Designing a minibinder for a DUF2262 protein

A phenylalanine sits in a loop of the target, flanked by acidic residues, just beyond a strand lined with isoleucines. The target is a DUF2262 domain-containing protein from Brachyspira hampsonii, possibly a single domain of it. All structures and binding outcomes here are computed estimates, and none has been measured.

Target sequence: MNIKKTVTDFLIDKQCLELAQEWVITNEQIDENTYKNQSGELITIPIKEEDFFNAIYIDTILIDFDEDETRPDTTLHILFEPDYFKHHSLIIYIDGERNIEYGDIAG

Starting binder, 79 residues: MSFLEELLKASGSPNGLYRIIVKDGKVELVDEDKGKSERFDASEEGVKKVKERVLSNIEDPEERERVAAMFEFLIELLQ

The two are predicted to dock like this:
């Protein structure tokens, strides 16, 4: 499984690219279509799918073992570079059958 | 069920006690029951060391197989 592509495709399906644009426009506007995030990175809207894919990285993987479950629960904390979400991460849950659920935005 | 309730439910069992954290190029094995942690490189070799440590504490063959499959999944996530 190519996890980065799978995560990216899942997030796009959940309209997180559009959500990223909604967050980006709340930053400092430098130009008509360009915003500056809290880290000083420049982001041009509209955000293309290729840009969204290239920006994604998995910051943290949490795998919990629980006696009451036959398979571990996996949590991914997704961050972006350039940062679209003002230092907030997107949270993804993966169950024991490798199904992916979008959980939340956390900061 | 809340995190606290799940923790209390598992408190009489060693098997509900591990958390694996992969961050900043490291794999951290946290033994929540003993309050200890160890850190390894986030590499196939590092994950194999964590796998050996965790599996050494599991006597049930079926449980060992399930946990071993989780480490194969973790290796996929790192690639």
């Amino acid at each position: 499984m190519n996890i980065k592509k799978t995560v990216t495709d899942f997030l796009i399906d959940k309209q997180c690219l559009e959500l990223a644009q909604e967050w980006v426009i709340t930053n400092e506007q430098i130009d008509e279509n360009t915003y500056k995030n809290q880290s000083g990175e420049l982001i041009t809207i509209p955000i293309k799918e290729e840009d969204f894919f290239n920006a994604i990285y998995i910051d943290t993987i949490l795998i919990d073992f629980d006696e009451d479950e036959t398979r571990p629960d996996t949590t991914l904390h997704i961050l972006f570079e350039p940062d679209y979400f003002k230092h907030h991460s997107l949270i993804i849950y993966i169950d024991g059958e490798r199904n992916i659920e979008y959980g939340d935005i956390a900061g | 069920m809340s995190f606290l309730e799940e923790l209390l439910k598992a408190s009489g069992s060693p098997n509900g006690l591990y958390r694996i954290i992969v961050k900043d190029g490291k794999v951290e094995l946290v033994d929540e029951d003993k309050g200890k942690s160890e850190r390894f490189d986030a590499s196939e070799e590092g994950v194999k060391k964590v796998k050996e440590r965790v599996l050494s504490n599991i006597e049930d063959p079926e449980e060992r197989e399930r946990v071993a499959a989780m480490f194969e999944f973790l290796i996929e996530l790192l690639q």

The binder pairs its first strand with the target's strand at I61 and I63, and lays its third helix against a surface that includes that phenylalanine, F65. Every mutation is in the binder, and each mutant is made from and compared with the incumbent, the best design so far.

R19Y and K23L alter the first strand, where R19 touches target L62 and forms a salt bridge with D64, and K23 bridges to target D59 and hydrogen-bonds to T60. Is this mutant predicted to bind more tightly or more loosely? More loosely. No reliable bound structure emerges. Both positive charges facing the target's aspartates are gone, a likely cause.

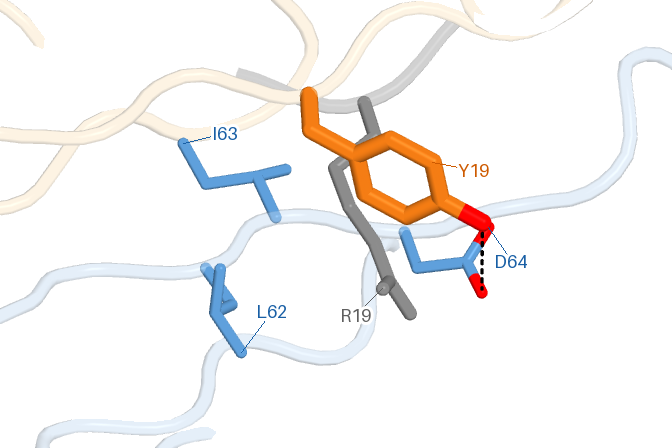
R19Y near target L62, I63 and D64, with the old side chain gray, the new one orange and target residues blue. These views use one predicted model apiece and draw its polar contacts as dashes; some don't hold up in repeat predictions, and the text doesn't count them.

I20N and V22F change strand residues that make backbone hydrogen bonds to target I63 and I61, with I20 resting on target F65 and V22 on I61. Would you keep this mutant or drop it? Drop it, since predicted binding suffers. Its placement is uncertain. Asparagine may be too polar for this greasy surface, or phenylalanine too bulky.

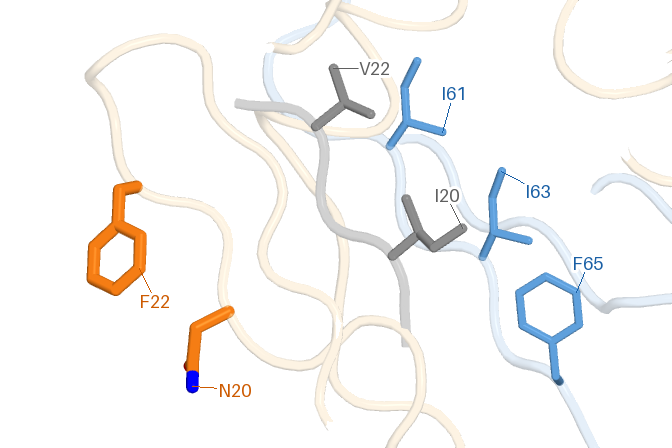
I20N and V22F, laid onto the earlier pose, with target I61, I63 and F65.

R19Y comes next with M70Y. R19 bridges to target D64, while M70, in the third helix, lies against target I63, F65 and P72. Does the modelled binder hold on as well as before? No, less well, and without a dependable pose. The salt bridge is again forfeited, and a rigid ring may fit poorly where methionine can bend.

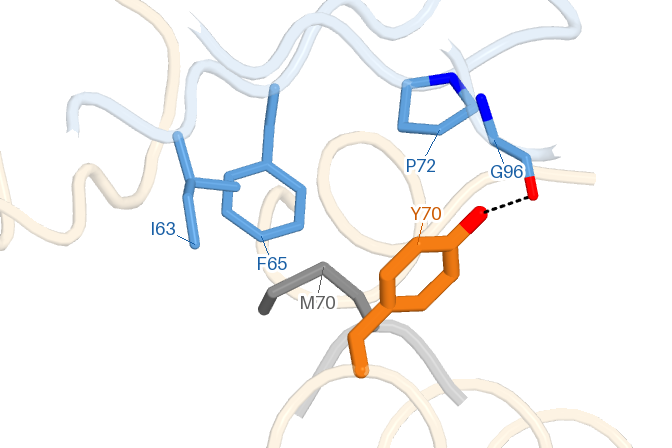
M70Y with target I63, F65, P72 and G96.

E6Q changes a first-helix residue with no steady target contact, and G16S a loop glycine that grazes target F65, D66 and E67. Does the target get a stronger predicted partner? Yes, and both mutations carry forward. Q6 stays clear of the target and S16 only brushes F65. Binder L74 gains target I61, binder F73 loses target T74, and binder E63 nears the like-charged target E69. These contacts do not explain the gain well.

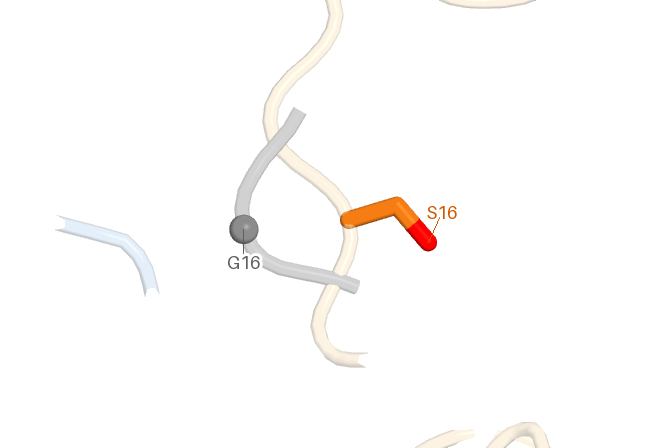
G16S, with the old binder laid onto the new pose and no target residue close enough to draw.

I20L alters the strand residue against target F65, and R66Y replaces a third-helix arginine that now bridges to target E69. Is the computed binding tighter or looser? Far looser. The binder shifts, and its F73 leaves target I94. L20 keeps its backbone bond and touches target I63 and F65, while Y66 settles on target R71 and P72. Losing a positive charge beside the acidic loop may matter, as may leucine's different shape.

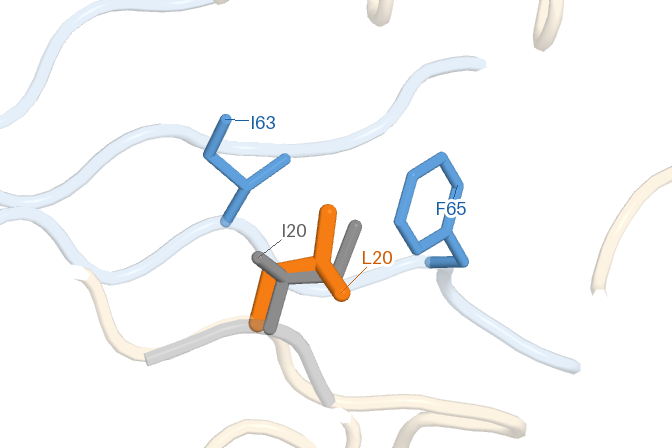
I20L with target I63 and F65.

I20K and R66V revisit those positions, with their contacts to target F65 and E69. Should this mutant be kept? No, predicted binding suffers badly. The model cannot place it with confidence. Lysine brings a charge to a hydrophobic contact and valine cannot form a salt bridge, so either could be responsible.

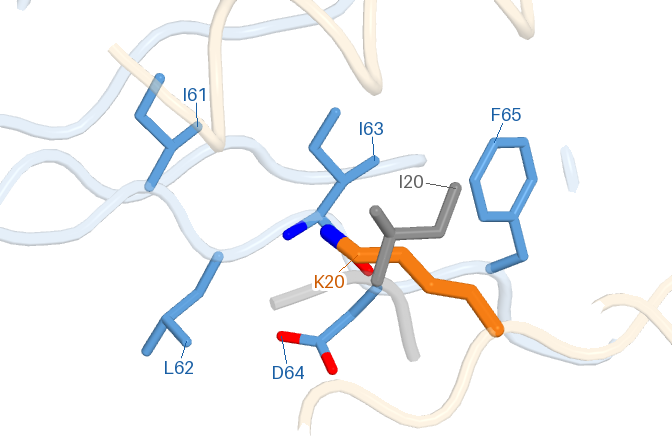
I20K, laid onto the earlier pose, with target I61, L62, I63, D64 and F65.

S11N changes a first-helix residue without steady target contact, and F73M a third-helix residue resting on target I94 and R98. Is the mutant expected to hold on as well? Yes, and even better, so it becomes the incumbent. N11 stays off the target, while M73 keeps both contacts and adds target T74. Binder L77 reaches target L76, and binder E63 no longer sits near target E69. A flexible methionine may let the helix seat better, though its effect is not separated from that of S11N.

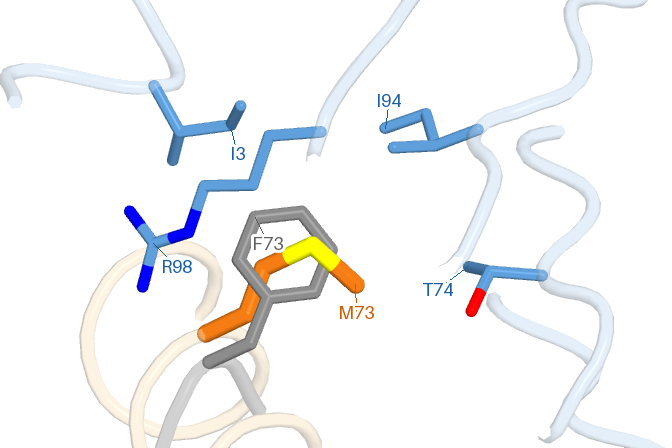
F73M with target I3, T74, I94 and R98.

E72K and L74I both fall in the third helix, where E72 skims target R98 and L74 contacts target I61 and I63. Do they make a stronger predicted partner? No, a much weaker one. K72 has no steady contact, I74 keeps only I63, and binder L77 loses target L76. Isoleucine, branching nearer the backbone, may lack leucine's reach, and lysine may be repelled by R98.

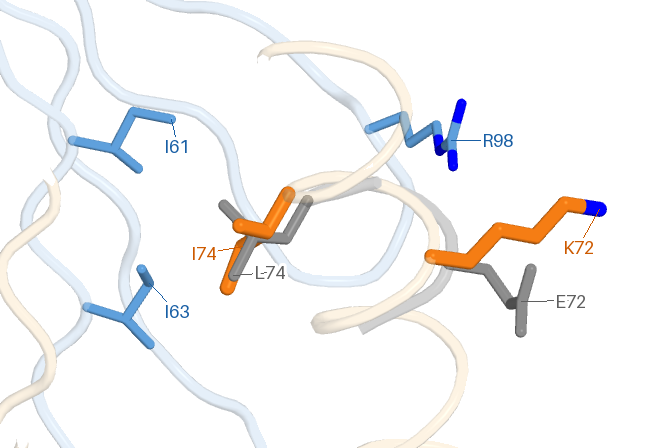
L74I and E72K with target I61, I63 and R98.

R19M replaces the strand arginine paired with target D64, and L74E the helix leucine on target I61 and I63. Does the prediction tighten or loosen? It loosens greatly, leaving no trustworthy pose. Methionine cannot pair with an aspartate, and burying glutamate against isoleucines is probably costly.

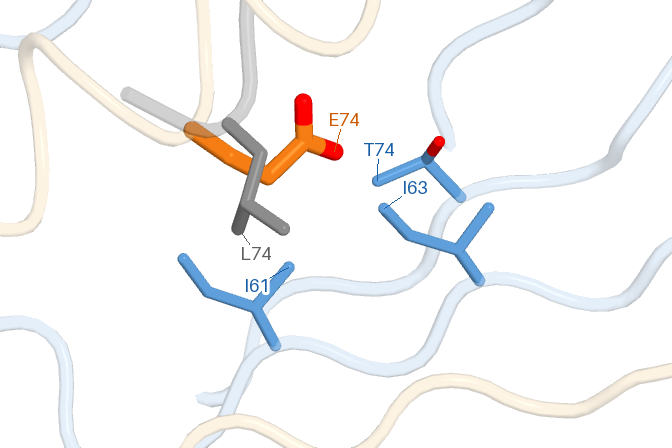
L74E with target I61, I63 and T74.

S16N alters a loop residue that brushes target E67, and L77R a third-helix leucine nestled among target I3, I58, I61 and L76. Is this one to keep or to drop? One to drop, as computed binding falls sharply. No clear binding arrangement is found. A charged arginine in so hydrophobic a pocket is the likelier culprit.

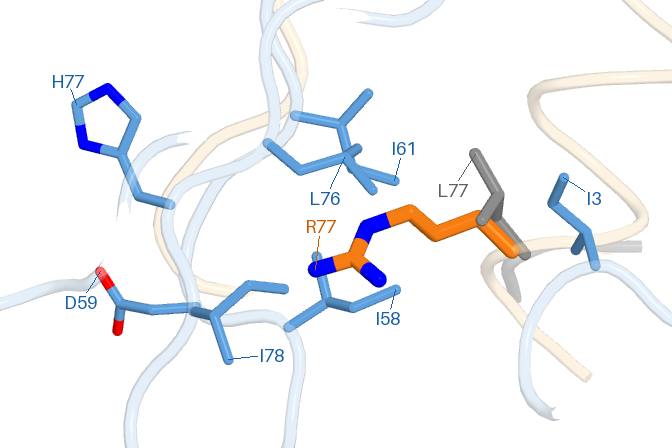
L77R, laid onto the earlier pose, with target I3, I58, D59, I61, L76, H77 and I78.

S16E and E72Y change loop and helix residues that only graze target E67 and R98, respectively. Does the modelled grip hold up? No, it is far weaker. E16 brushes target F65 and D66, and Y72 still skims R98. Such light contacts explain little, though an added negative charge may be unwelcome beside the acidic loop.

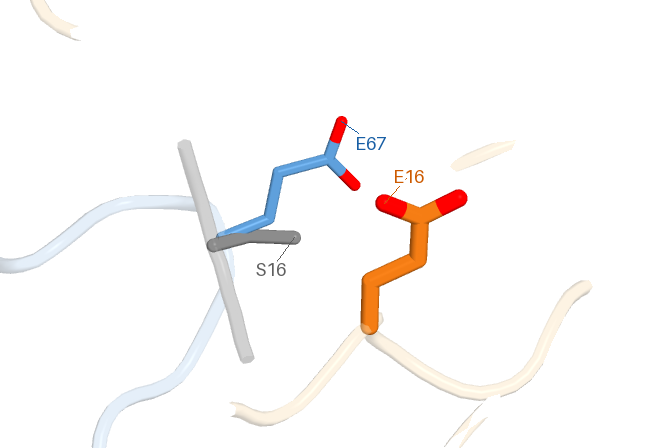
S16E near target E67, with the old binder laid onto the new pose.

D24R changes a loop residue in faint contact with target D59, and E72D shortens the helix glutamate at the fringe of target R98. Is a stronger partner predicted? No, a far weaker one, with no settled pose. The contacts do not account for this, since arginine ought to suit D59. Aspartate's poor helix-forming tendency is one possible cause.

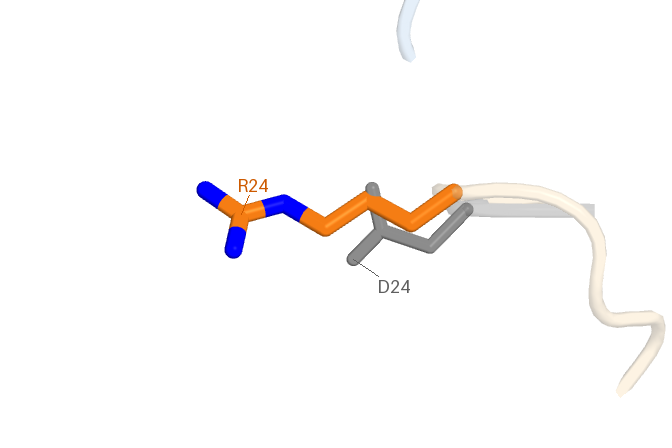
D24R, with no target residue close enough to draw.

E76A and L78K sit late in the third helix, where E76 forms a salt bridge with target R98 and L78 lightly touches target I61. Should we expect tighter or looser binding? Much looser. The bound position becomes uncertain. Alanine cannot make the bridge, and lysine may disturb hydrophobic packing near the helix end.

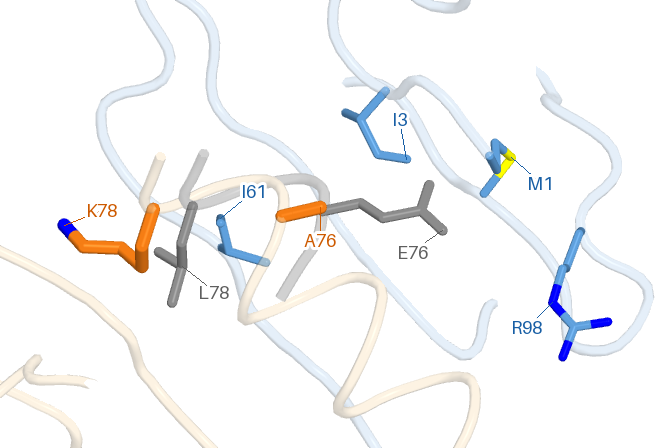
E76A and L78K with target M1, I3, I61 and R98.

V67L and A69F enlarge third-helix residues, V67 lying on target F65 and A69 just reaching target R98. Would you keep them? The prediction says to drop them, because binding suffers heavily. L67 touches target F65 and P72, and F69 rests on R98. However, binder M73 and E76 both lose R98, and binder L77 loses target L76. The added bulk seems to displace more useful contacts.

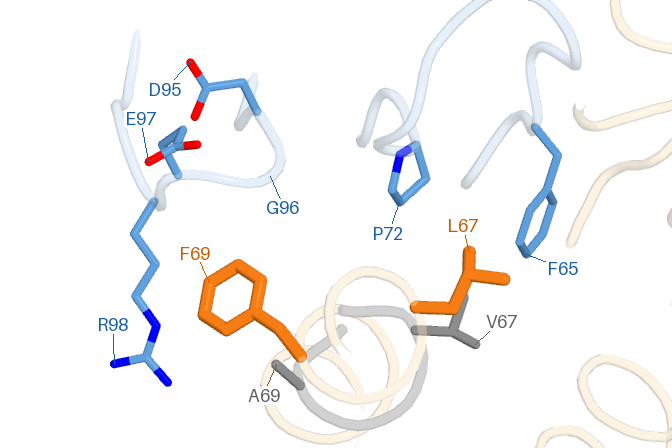
V67L and A69F with target F65, P72, D95, G96, E97 and R98.

L17P changes a loop leucine against target D66, and M70I the helix methionine on target I63, F65 and P72. Does the mutant hold on as well in the model? Yes, and far better, making it the incumbent. P17 has no steady contact, while I70 keeps I63 and F65 and trades P72 for target D73. Binder Y18 loses its backbone bond to F65, but binder E63 meets target E67, and binder R66 touches target E69 and hydrogen-bonds to the backbone of target D66. A compact isoleucine and a stiffer loop may help the helix meet the acidic loop, though neither is tested alone.

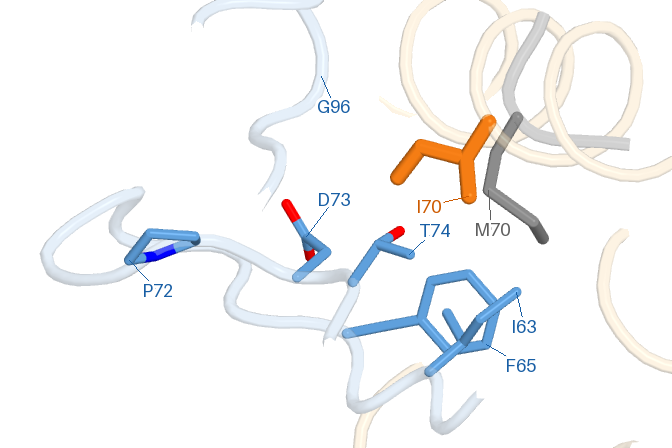
M70I with target I63, F65, P72, D73, T74 and G96.

R66M and E76D alter the third helix. R66 now engages target D66 and E69 and bridges to D73, while E76 bridges to target R98. Is the predicted partner stronger? No, it is much weaker. Neither new residue makes steady contact, and the binder shifts, its V54 leaving target F65 and its E63 leaving target E67. Methionine lacks the charge and aspartate probably lacks the reach to keep these bridges.

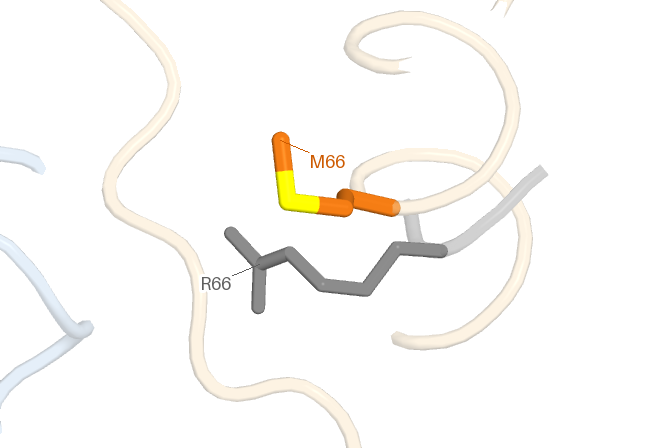
R66M, with the old binder laid onto the new pose and no target residue close enough to draw.

R19P replaces the strand arginine bridging to target D64, and V54I enlarges a second-helix residue touching target F65. Is modelled binding tighter or looser? Far looser. P19 contacts target I63, D64 and F65, I54 stays on F65, and binder Y18 gains target L62 and D64. Yet the salt bridge disappears, binder N15 loses target E67, and binder R66 loses target E69. Proline, lacking both a charge and a backbone NH, probably suits this strand poorly.

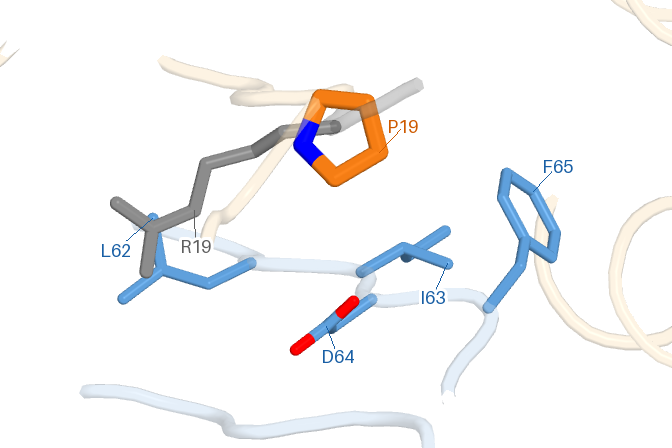
R19P with target L62, I63, D64 and F65.

I70M restores methionine where isoleucine meets target I63, F65 and D73, and E72D again shortens the helix residue skimming target R98. Keep it or drop it? Drop it, for predicted binding falls steeply and no firm pose remains. This fits a preference for isoleucine at binder position 70, but E72D also appears in an earlier losing mutant and could be the cause.

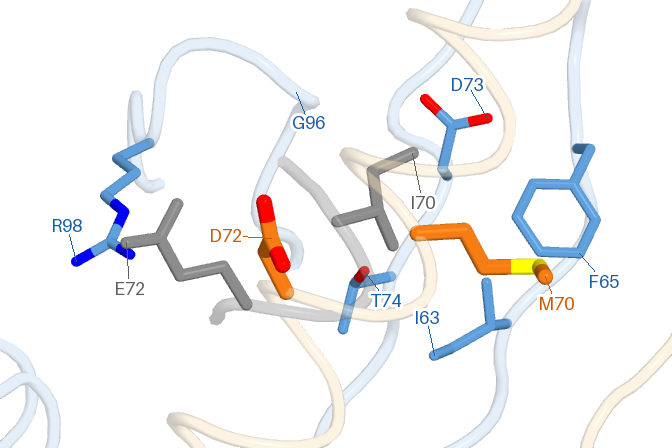
I70M and E72D, laid onto the earlier pose, with target I63, F65, D73, T74, G96 and R98.

F71Y adds a hydroxyl to a third-helix ring resting on target F65, and E76D shortens the partner of target R98. Is the computed hold as good as before? No, it is far poorer, and the placement is unreliable. The hydroxyl may be hard to bury, and aspartate may again fall short of R98.

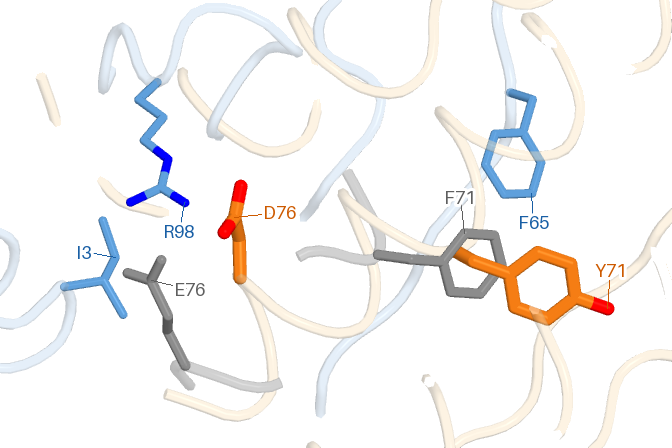
E76D and F71Y, laid onto the earlier pose, with target I3, F65 and R98.

The best design overall carries E6Q, S11N, G16S, L17P, M70I and F73M. It is predicted to bind far better than the start, with a confidently modelled interface.

Final binder: MSFLEQLLKANGSPNSPYRIIVKDGKVELVDEDKGKSERFDASEEGVKKVKERVLSNIEDPEERERVAAIFEMLIELLQ

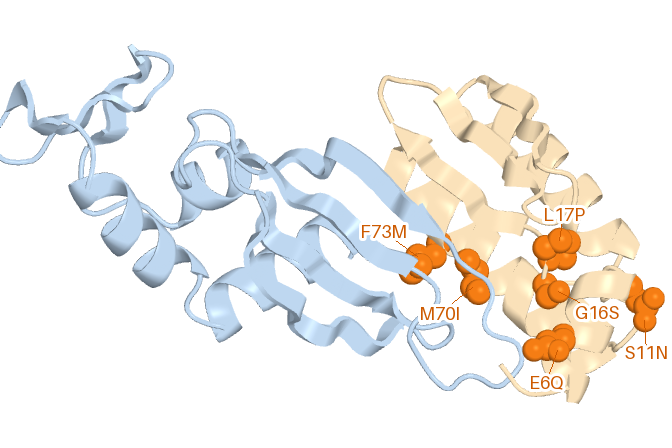
The final complex, with the target pale blue, the binder pale orange and side chains that differ from the start as orange spheres.

The predictions favor a binder that pairs backbones with target I61 and I63 through its I20 and V22, then covers the neighboring surface with well-fitted hydrophobic side chains. Binder I20, V54, V67, I70 and F71 surround target F65. Binder L74 covers target I61 and I63, M73 reaches target I3, T74, I94 and R98, and L77 sits among target I3, I61 and L76.

Around that core, they favor long, complementary charges: binder R19 for target D64, K23 for D59, R66 for the acidic loop and D73, and E76 for R98. They disfavor removing or shortening these side chains, putting polar or charged residues at binder positions 20, 74 or 77, and crowding the third helix with larger groups. Because the mutations all come in pairs, each preference at a single position remains an inference.